# Changes to a nanobody designed against the Kremen protein 1 CUB domain

The target was the CUB domain of human Kremen protein 1, a cell-surface receptor for the Dickkopf regulators of Wnt signaling.

Target sequence: CGGNYSAMSSVVYSPDFPDTYATGRVCYWTIRVPGASHIHFSFPLFDIRDSADMVELLDGYTHRVLARFHGRSRPPLSFNVSLDFVILYFFSDRINQAQGFAVLYQAV

The site spanned several strands and their neighboring loops, and the binder was a nanobody of 126 residues.

Starting sequence: EVQLLESGGGEVQPGGSLRLSCAASGFPFSIHFMSWYRQAPGKQREWVSTIYLLDVTKYAESVKGRFTISRDNAKNTLYLQMSSLRAEDTAVYYCAAYDLDIIATSSENEESYAYWGQGTLVTVKP

Numbering is sequential along each chain and follows no antibody scheme. In the starting design, the binder's CDR2 covered target Val11, Tyr13, Phe17 and Pro18. Its CDR3 lay along the target loops from Phe43 to Asp47 and from Arg74 to Leu77, and reached target Gln99. All structures and shifts in binding came from computation, and none was measured.

Each variant carried one change to the reference, meaning the best design up to that point.

## 1. Isoleucine 102 to arginine

The change modeled here was isoleucine 102 to arginine in CDR3, and it appeared to leave binding unaffected. The isoleucine only grazed target Phe43, Pro44 and Leu77, and the arginine stayed similarly peripheral to Pro44 and Leu77, with no partner for its charge. Binder Ile103 lost its backbone hydrogen bond to target Arg74, and binder Thr105 lost contact with target Asp47, at no evident net cost. The starting design remained the reference.

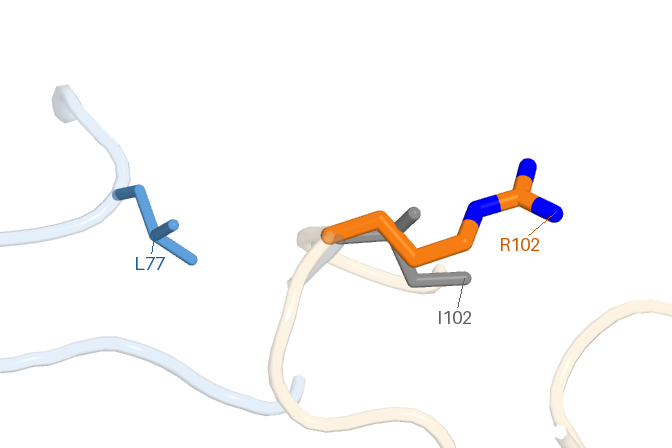
Isoleucine 102 to arginine beside target Leu77, with the old side chain gray, the new one orange and the target blue. In every panel, a dashed line is a polar contact in that particular model; the description keeps to bonds found in a majority of the models.

## 2. Isoleucine 103 to valine

The binder bearing isoleucine 103 to valine was predicted to slightly outperform the reference. This CDR3 isoleucine sat among target Phe43, Leu45, Phe46, Pro75 and Leu77. Valine, one carbon smaller, kept Phe43, Phe46 and Leu77, along with the backbone hydrogen bond to target Arg74.

Elsewhere, binder Tyr52 gained a hydrogen bond to target Gln99, while binder Thr105 left target Asp47. The smaller side chain may have let the binder settle more comfortably while preserving the central hydrophobic contacts. Val103 was carried forward.

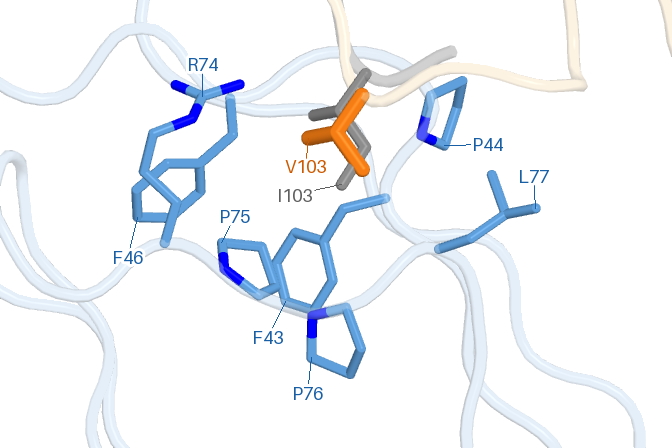
Isoleucine 103 to valine among target Phe43, Pro44, Phe46, Arg74, Pro75, Pro76 and Leu77.

## 3. Leucine 100 to phenylalanine

Leucine 100 to phenylalanine in CDR3 was flagged by the prediction as probably looser than the reference. Leucine had only skimmed target Pro44 and Leu77, whereas the ring rested against target Pro44 and Leu104. However, binder Phe33 lost target Pro44, binder Val56 lost target Tyr13, and binder Tyr52 lost its hydrogen bond to target Gln99. The bulky ring seemed to make its contacts at the expense of others, and the change was dropped.

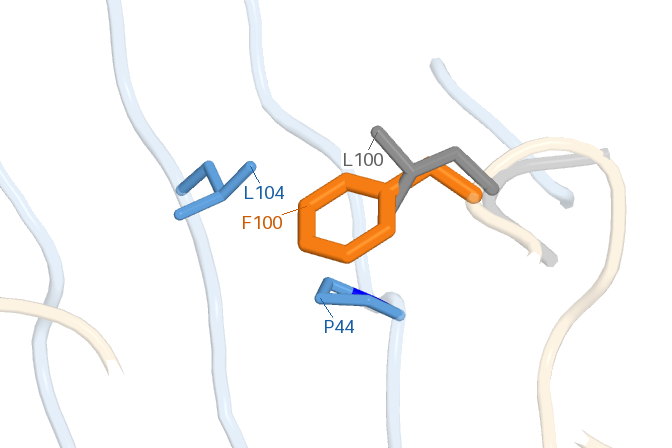
Leucine 100 to phenylalanine, with target Pro44 and Leu104.

## 4. Valine 56 to isoleucine

Valine 56 to isoleucine was likely a wash for predicted binding. At this CDR2 position, both side chains lay against target Tyr13, Phe17 and Pro18, a nonpolar surface suited to either. Binder Leu53 picked up target Leu104, but the extra carbon itself reached no new partner. Val56 stayed.

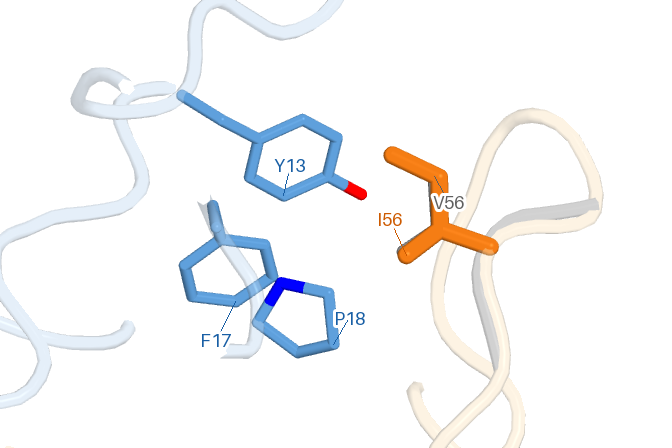
Valine 56 to isoleucine, with target Tyr13, Phe17 and Pro18.

## 5. Alanine 104 to methionine

For the alanine 104 to methionine variant, the computed verdict was an equivalent binder. This CDR3 residue hydrogen-bonded through its backbone to the backbones of target Pro44 and Phe46, and methionine did the same without adding a side-chain contact. Binder Val103 gained packing against target Arg74, while binder Val56 lost target Tyr13 and Phe17. The reference was unchanged.

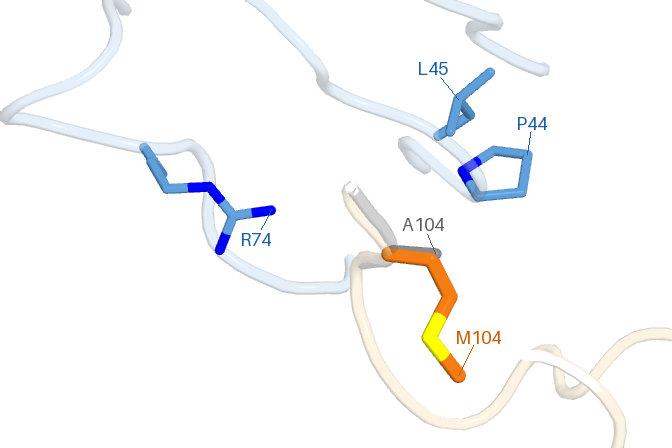
Alanine 104 to methionine near target Pro44, Leu45 and Arg74.

## 6. Tyrosine 98 to methionine

Tyrosine 98 to methionine made predicted binding neither stronger nor weaker. The CDR3 tyrosine leaned on target Pro44 and hydrogen-bonded to its backbone. Methionine, which has no hydroxyl, lost that bond and only brushed the proline. New contacts from binder Tyr52 to target Tyr13 and from binder Leu53 to target Leu104 may have compensated, or the bond may have contributed little. Tyr98 was retained.

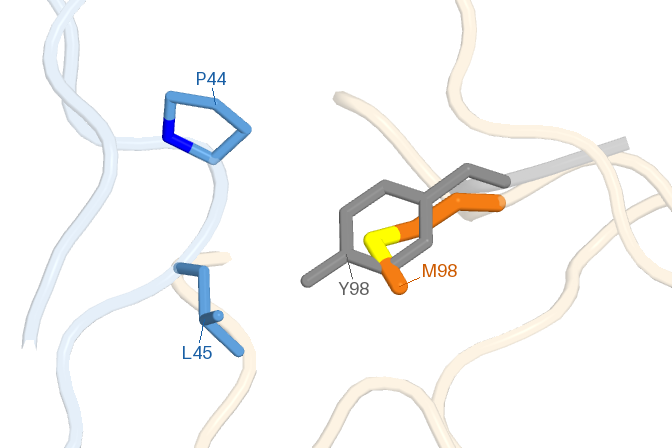
Tyrosine 98 to methionine, with target Pro44 and Leu45.

## 7. Alanine 104 to serine

When alanine 104 to serine was modeled, binding appeared unaffected. The backbone hydrogen bonds to target Pro44 and Phe46 persisted. Binder Leu53 gained target Leu104, while binder Phe33 and Val56 lost target Pro44 and Tyr13, respectively. With alanine, methionine and serine all faring alike, this position seemed to work mainly through its backbone. Alanine stayed in the reference.

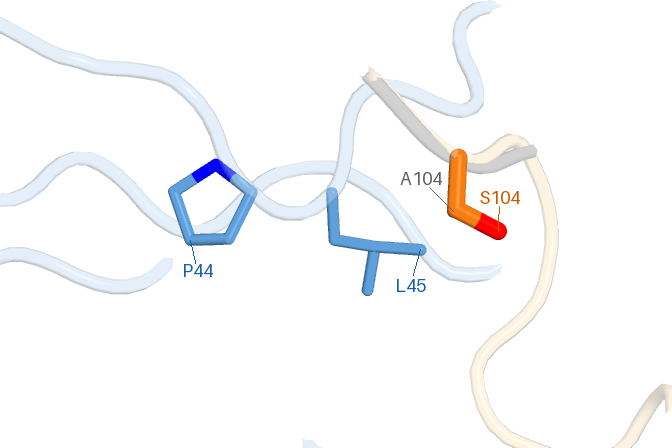
Alanine 104 to serine beside target Pro44 and Leu45.

## 8. Leucine 54 to glutamate

The binder bearing leucine 54 to glutamate outperformed the reference in predicted binding. This CDR2 leucine had contacted target Val11. Glutamate preserved that contact and added a hydrogen bond to the adjacent target Ser10. Its methylene groups can lie against a nonpolar neighbor while its carboxylate accepts a hydrogen bond, which probably suited this mixed stretch of strand. Glu54 joined Val103 in the new reference.

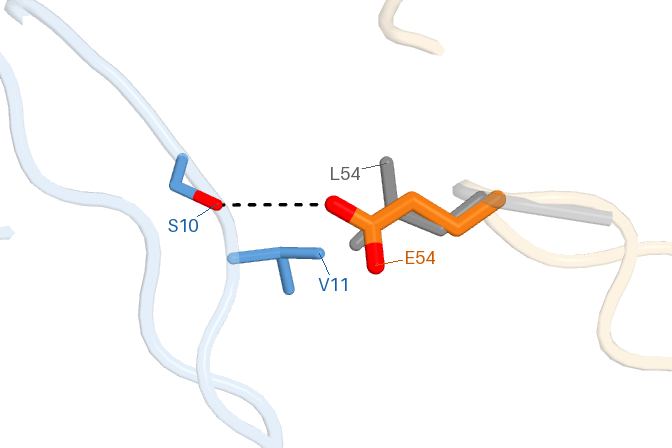
Leucine 54 to glutamate, with target Ser10 and Val11.

## 9. Lysine 58 to arginine

The prediction flagged lysine 58 to arginine as probably looser than the reference. The CDR2 lysine rested on target Pro18. Arginine kept that contact, hydrogen-bonded to the proline's backbone and formed a salt bridge with target Asp19, so the contacts did not explain the setback. One possibility was that the new polar interactions failed to repay the cost of displacing water and fixing a flexible side chain. Lys58 was kept.

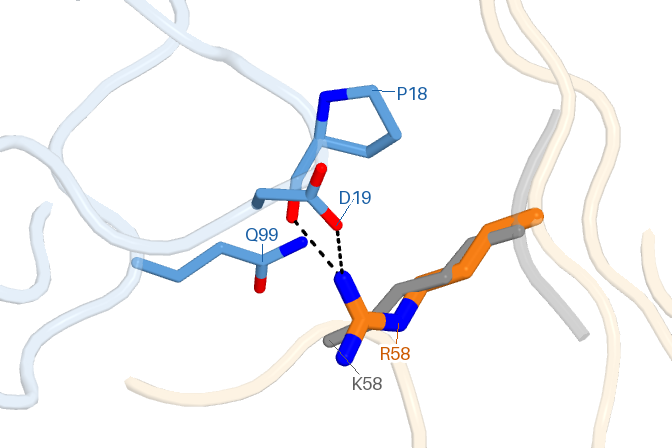
Lysine 58 to arginine, with target Pro18, Asp19 and Gln99.

## 10. Valine 103 to threonine

Valine 103 to threonine was predicted to be a wash. In the current reference, valine contacted target Phe43 and Leu77. The similarly shaped threonine lay against target Phe43 and Phe46 and added a hydrogen bond to the Phe43 backbone. Both residues made the backbone bond to target Arg74. The polar gain may have balanced the loss of hydrophobic contact with Leu77, and valine remained.

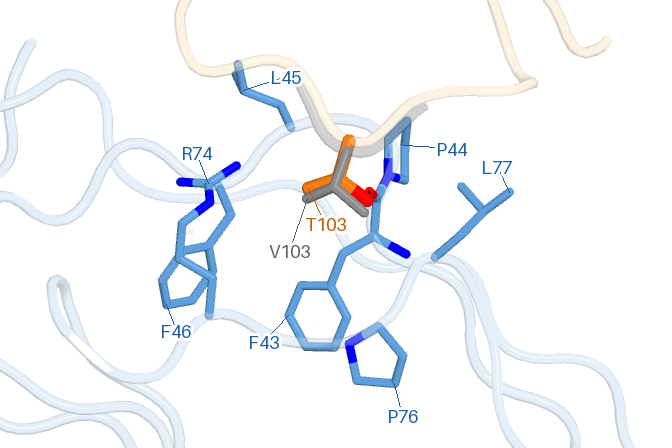
Valine 103 to threonine among target Phe43, Pro44, Leu45, Phe46, Arg74, Pro76 and Leu77.

## 11. Serine 106 to methionine

For serine 106 to methionine, the computed verdict was a severely impaired binder. The CDR3 serine made only glancing contact with target Leu45, and methionine did little more, brushing target Leu45 and Gln99. Binder Leu53 gained target Leu104. These contacts did not account for so large a loss, though the loop may need a small or polar residue here to hold its shape. The change was discarded.

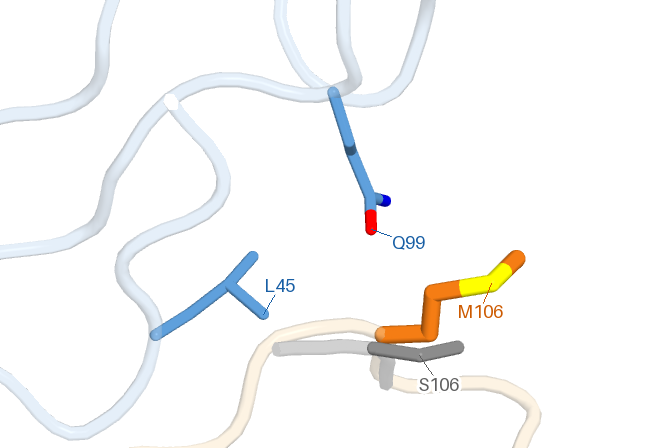
Serine 106 to methionine near target Leu45 and Gln99.

## 12. Tyrosine 52 to phenylalanine

Tyrosine 52 to phenylalanine left the binder neither more nor less potent in modeled binding. Removing the hydroxyl cost this CDR2 residue its hydrogen bond to target Gln99, but the ring stayed against target Phe17 and Pro18 and also met Tyr13. Binder Ser107 gained a backbone hydrogen bond to target Gln99, perhaps offsetting the loss. The reference kept Tyr52.

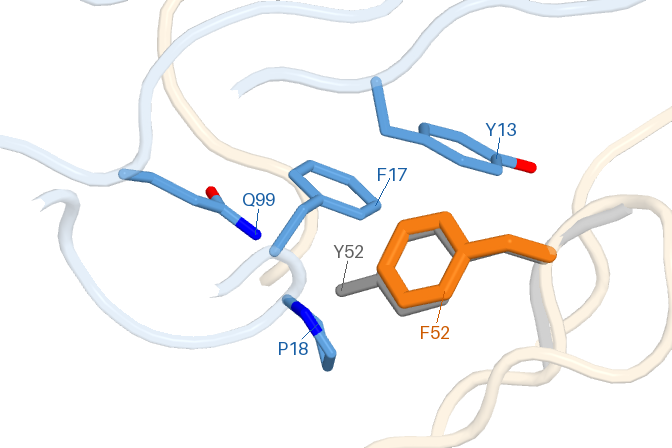
Tyrosine 52 to phenylalanine, with target Tyr13, Phe17, Pro18 and Gln99.

## 13. Leucine 100 to asparagine

Leucine 100 to asparagine was likely a slight improvement in predicted binding. Leucine sat at the fringe of target Pro44 and Leu77, and asparagine kept only a faint contact with Leu77. Binder Leu53 gained target Leu104, but that contact had also appeared in neutral and impaired variants, making it a weak explanation.

Taken with the setback from phenylalanine, the result suggested that this marginal position preferred a compact polar side chain to hydrophobic bulk. Asn100 was carried forward with Glu54 and Val103.

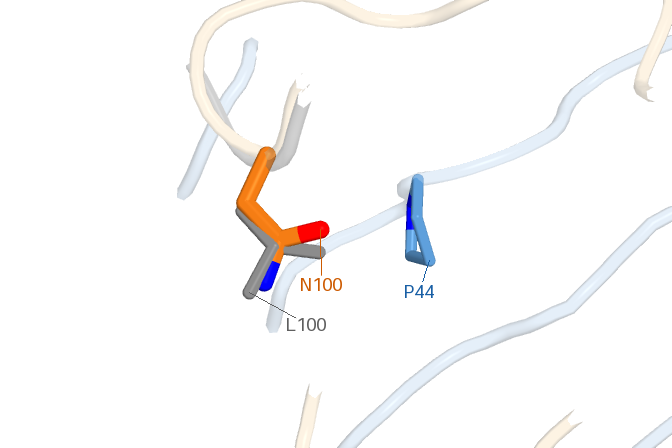
Leucine 100 to asparagine near target Pro44.

## 14. Isoleucine 31 to threonine

Modeled in this case was isoleucine 31 to threonine in CDR1, which appeared to leave binding as it was. Isoleucine had no consistent contact with the target, and threonine only just reached target Leu104. Binder Ser107 lost its contact with target Leu45. Position 31 was probably too peripheral for this change to matter, and isoleucine stayed.

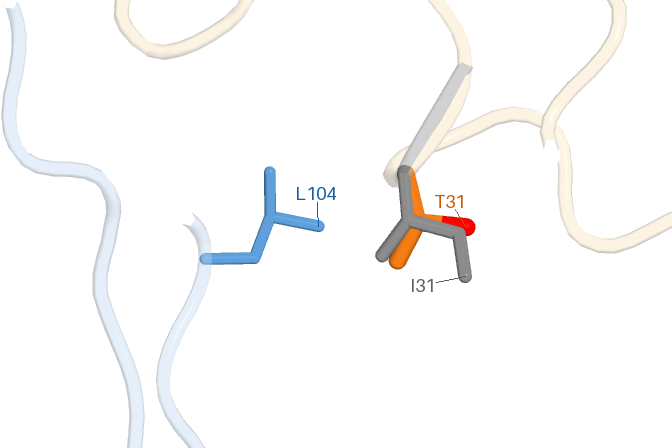
Isoleucine 31 to threonine, with target Leu104.

## 15. Tyrosine 52 to phenylalanine, with Asn100 present

The binder bearing tyrosine 52 to phenylalanine, now alongside Asn100, was predicted to perform like the reference. The ring again held target Phe17 and Pro18 and lost its hydrogen bond to target Gln99, while binder Ser107 again gained a backbone bond to that glutamine. Ser107 also lost target Leu45, binder Phe33 gained target Ala102, and binder Val103 gained target Phe46. The repeated result suggested that the hydroxyl was dispensable, but the reference was unchanged.

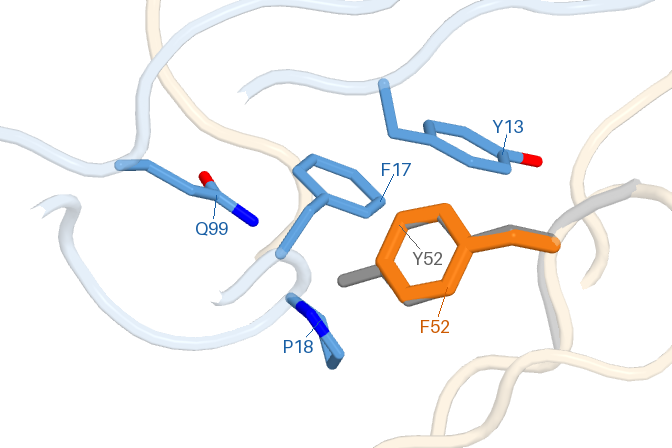
Tyrosine 52 to phenylalanine beside target Tyr13, Phe17, Pro18 and Gln99.

## The final design

The best design combined leucine 54 to glutamate, leucine 100 to asparagine and isoleucine 103 to valine. It was predicted to bind far better than the starting design, and its interface was modeled with confidence.

Final sequence: EVQLLESGGGEVQPGGSLRLSCAASGFPFSIHFMSWYRQAPGKQREWVSTIYLEDVTKYAESVKGRFTISRDNAKNTLYLQMSSLRAEDTAVYYCAAYDNDIVATSSENEESYAYWGQGTLVTVKP

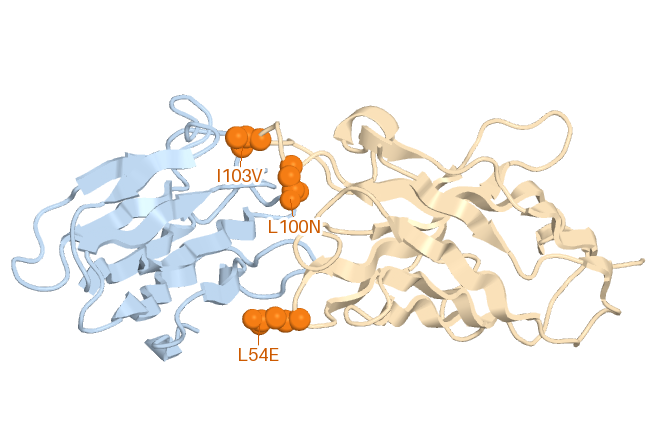
The whole final complex, with the target pale blue, the binder pale orange and the side chains that differ from the start as orange spheres.

## What this target wants from a binder

In CDR2, the predictions favored nonpolar coverage of target Tyr13, Phe17 and Pro18, supplied by tyrosine or phenylalanine at binder position 52 and valine or isoleucine at 56. Binder Leu53, which was never varied, contacted target Val11 and Leu104 and made a backbone hydrogen bond to Tyr13. The clearest gain came from glutamate at 54, which reached target Ser10 while staying against Val11.

In CDR3, they favored a small branched residue at 103 against target Phe43, with valine slightly ahead of isoleucine and threonine level with valine. Binder position 104 supplied backbone bonds to target Pro44 and Phe46 with every side chain tried, and position 100 slightly preferred asparagine to leucine. Binder Tyr98 and CDR1 Phe33 met target Pro44, although methionine served about as well at 98, and binder Ser107 engaged target Leu45 and Gln99.

The predictions disfavored phenylalanine at binder position 100, arginine in place of lysine at 58 and, most strongly, methionine in place of serine at 106. The phenylalanine and arginine both added contacts of their own, so extra contact alone was a poor guide to predicted binding at this site.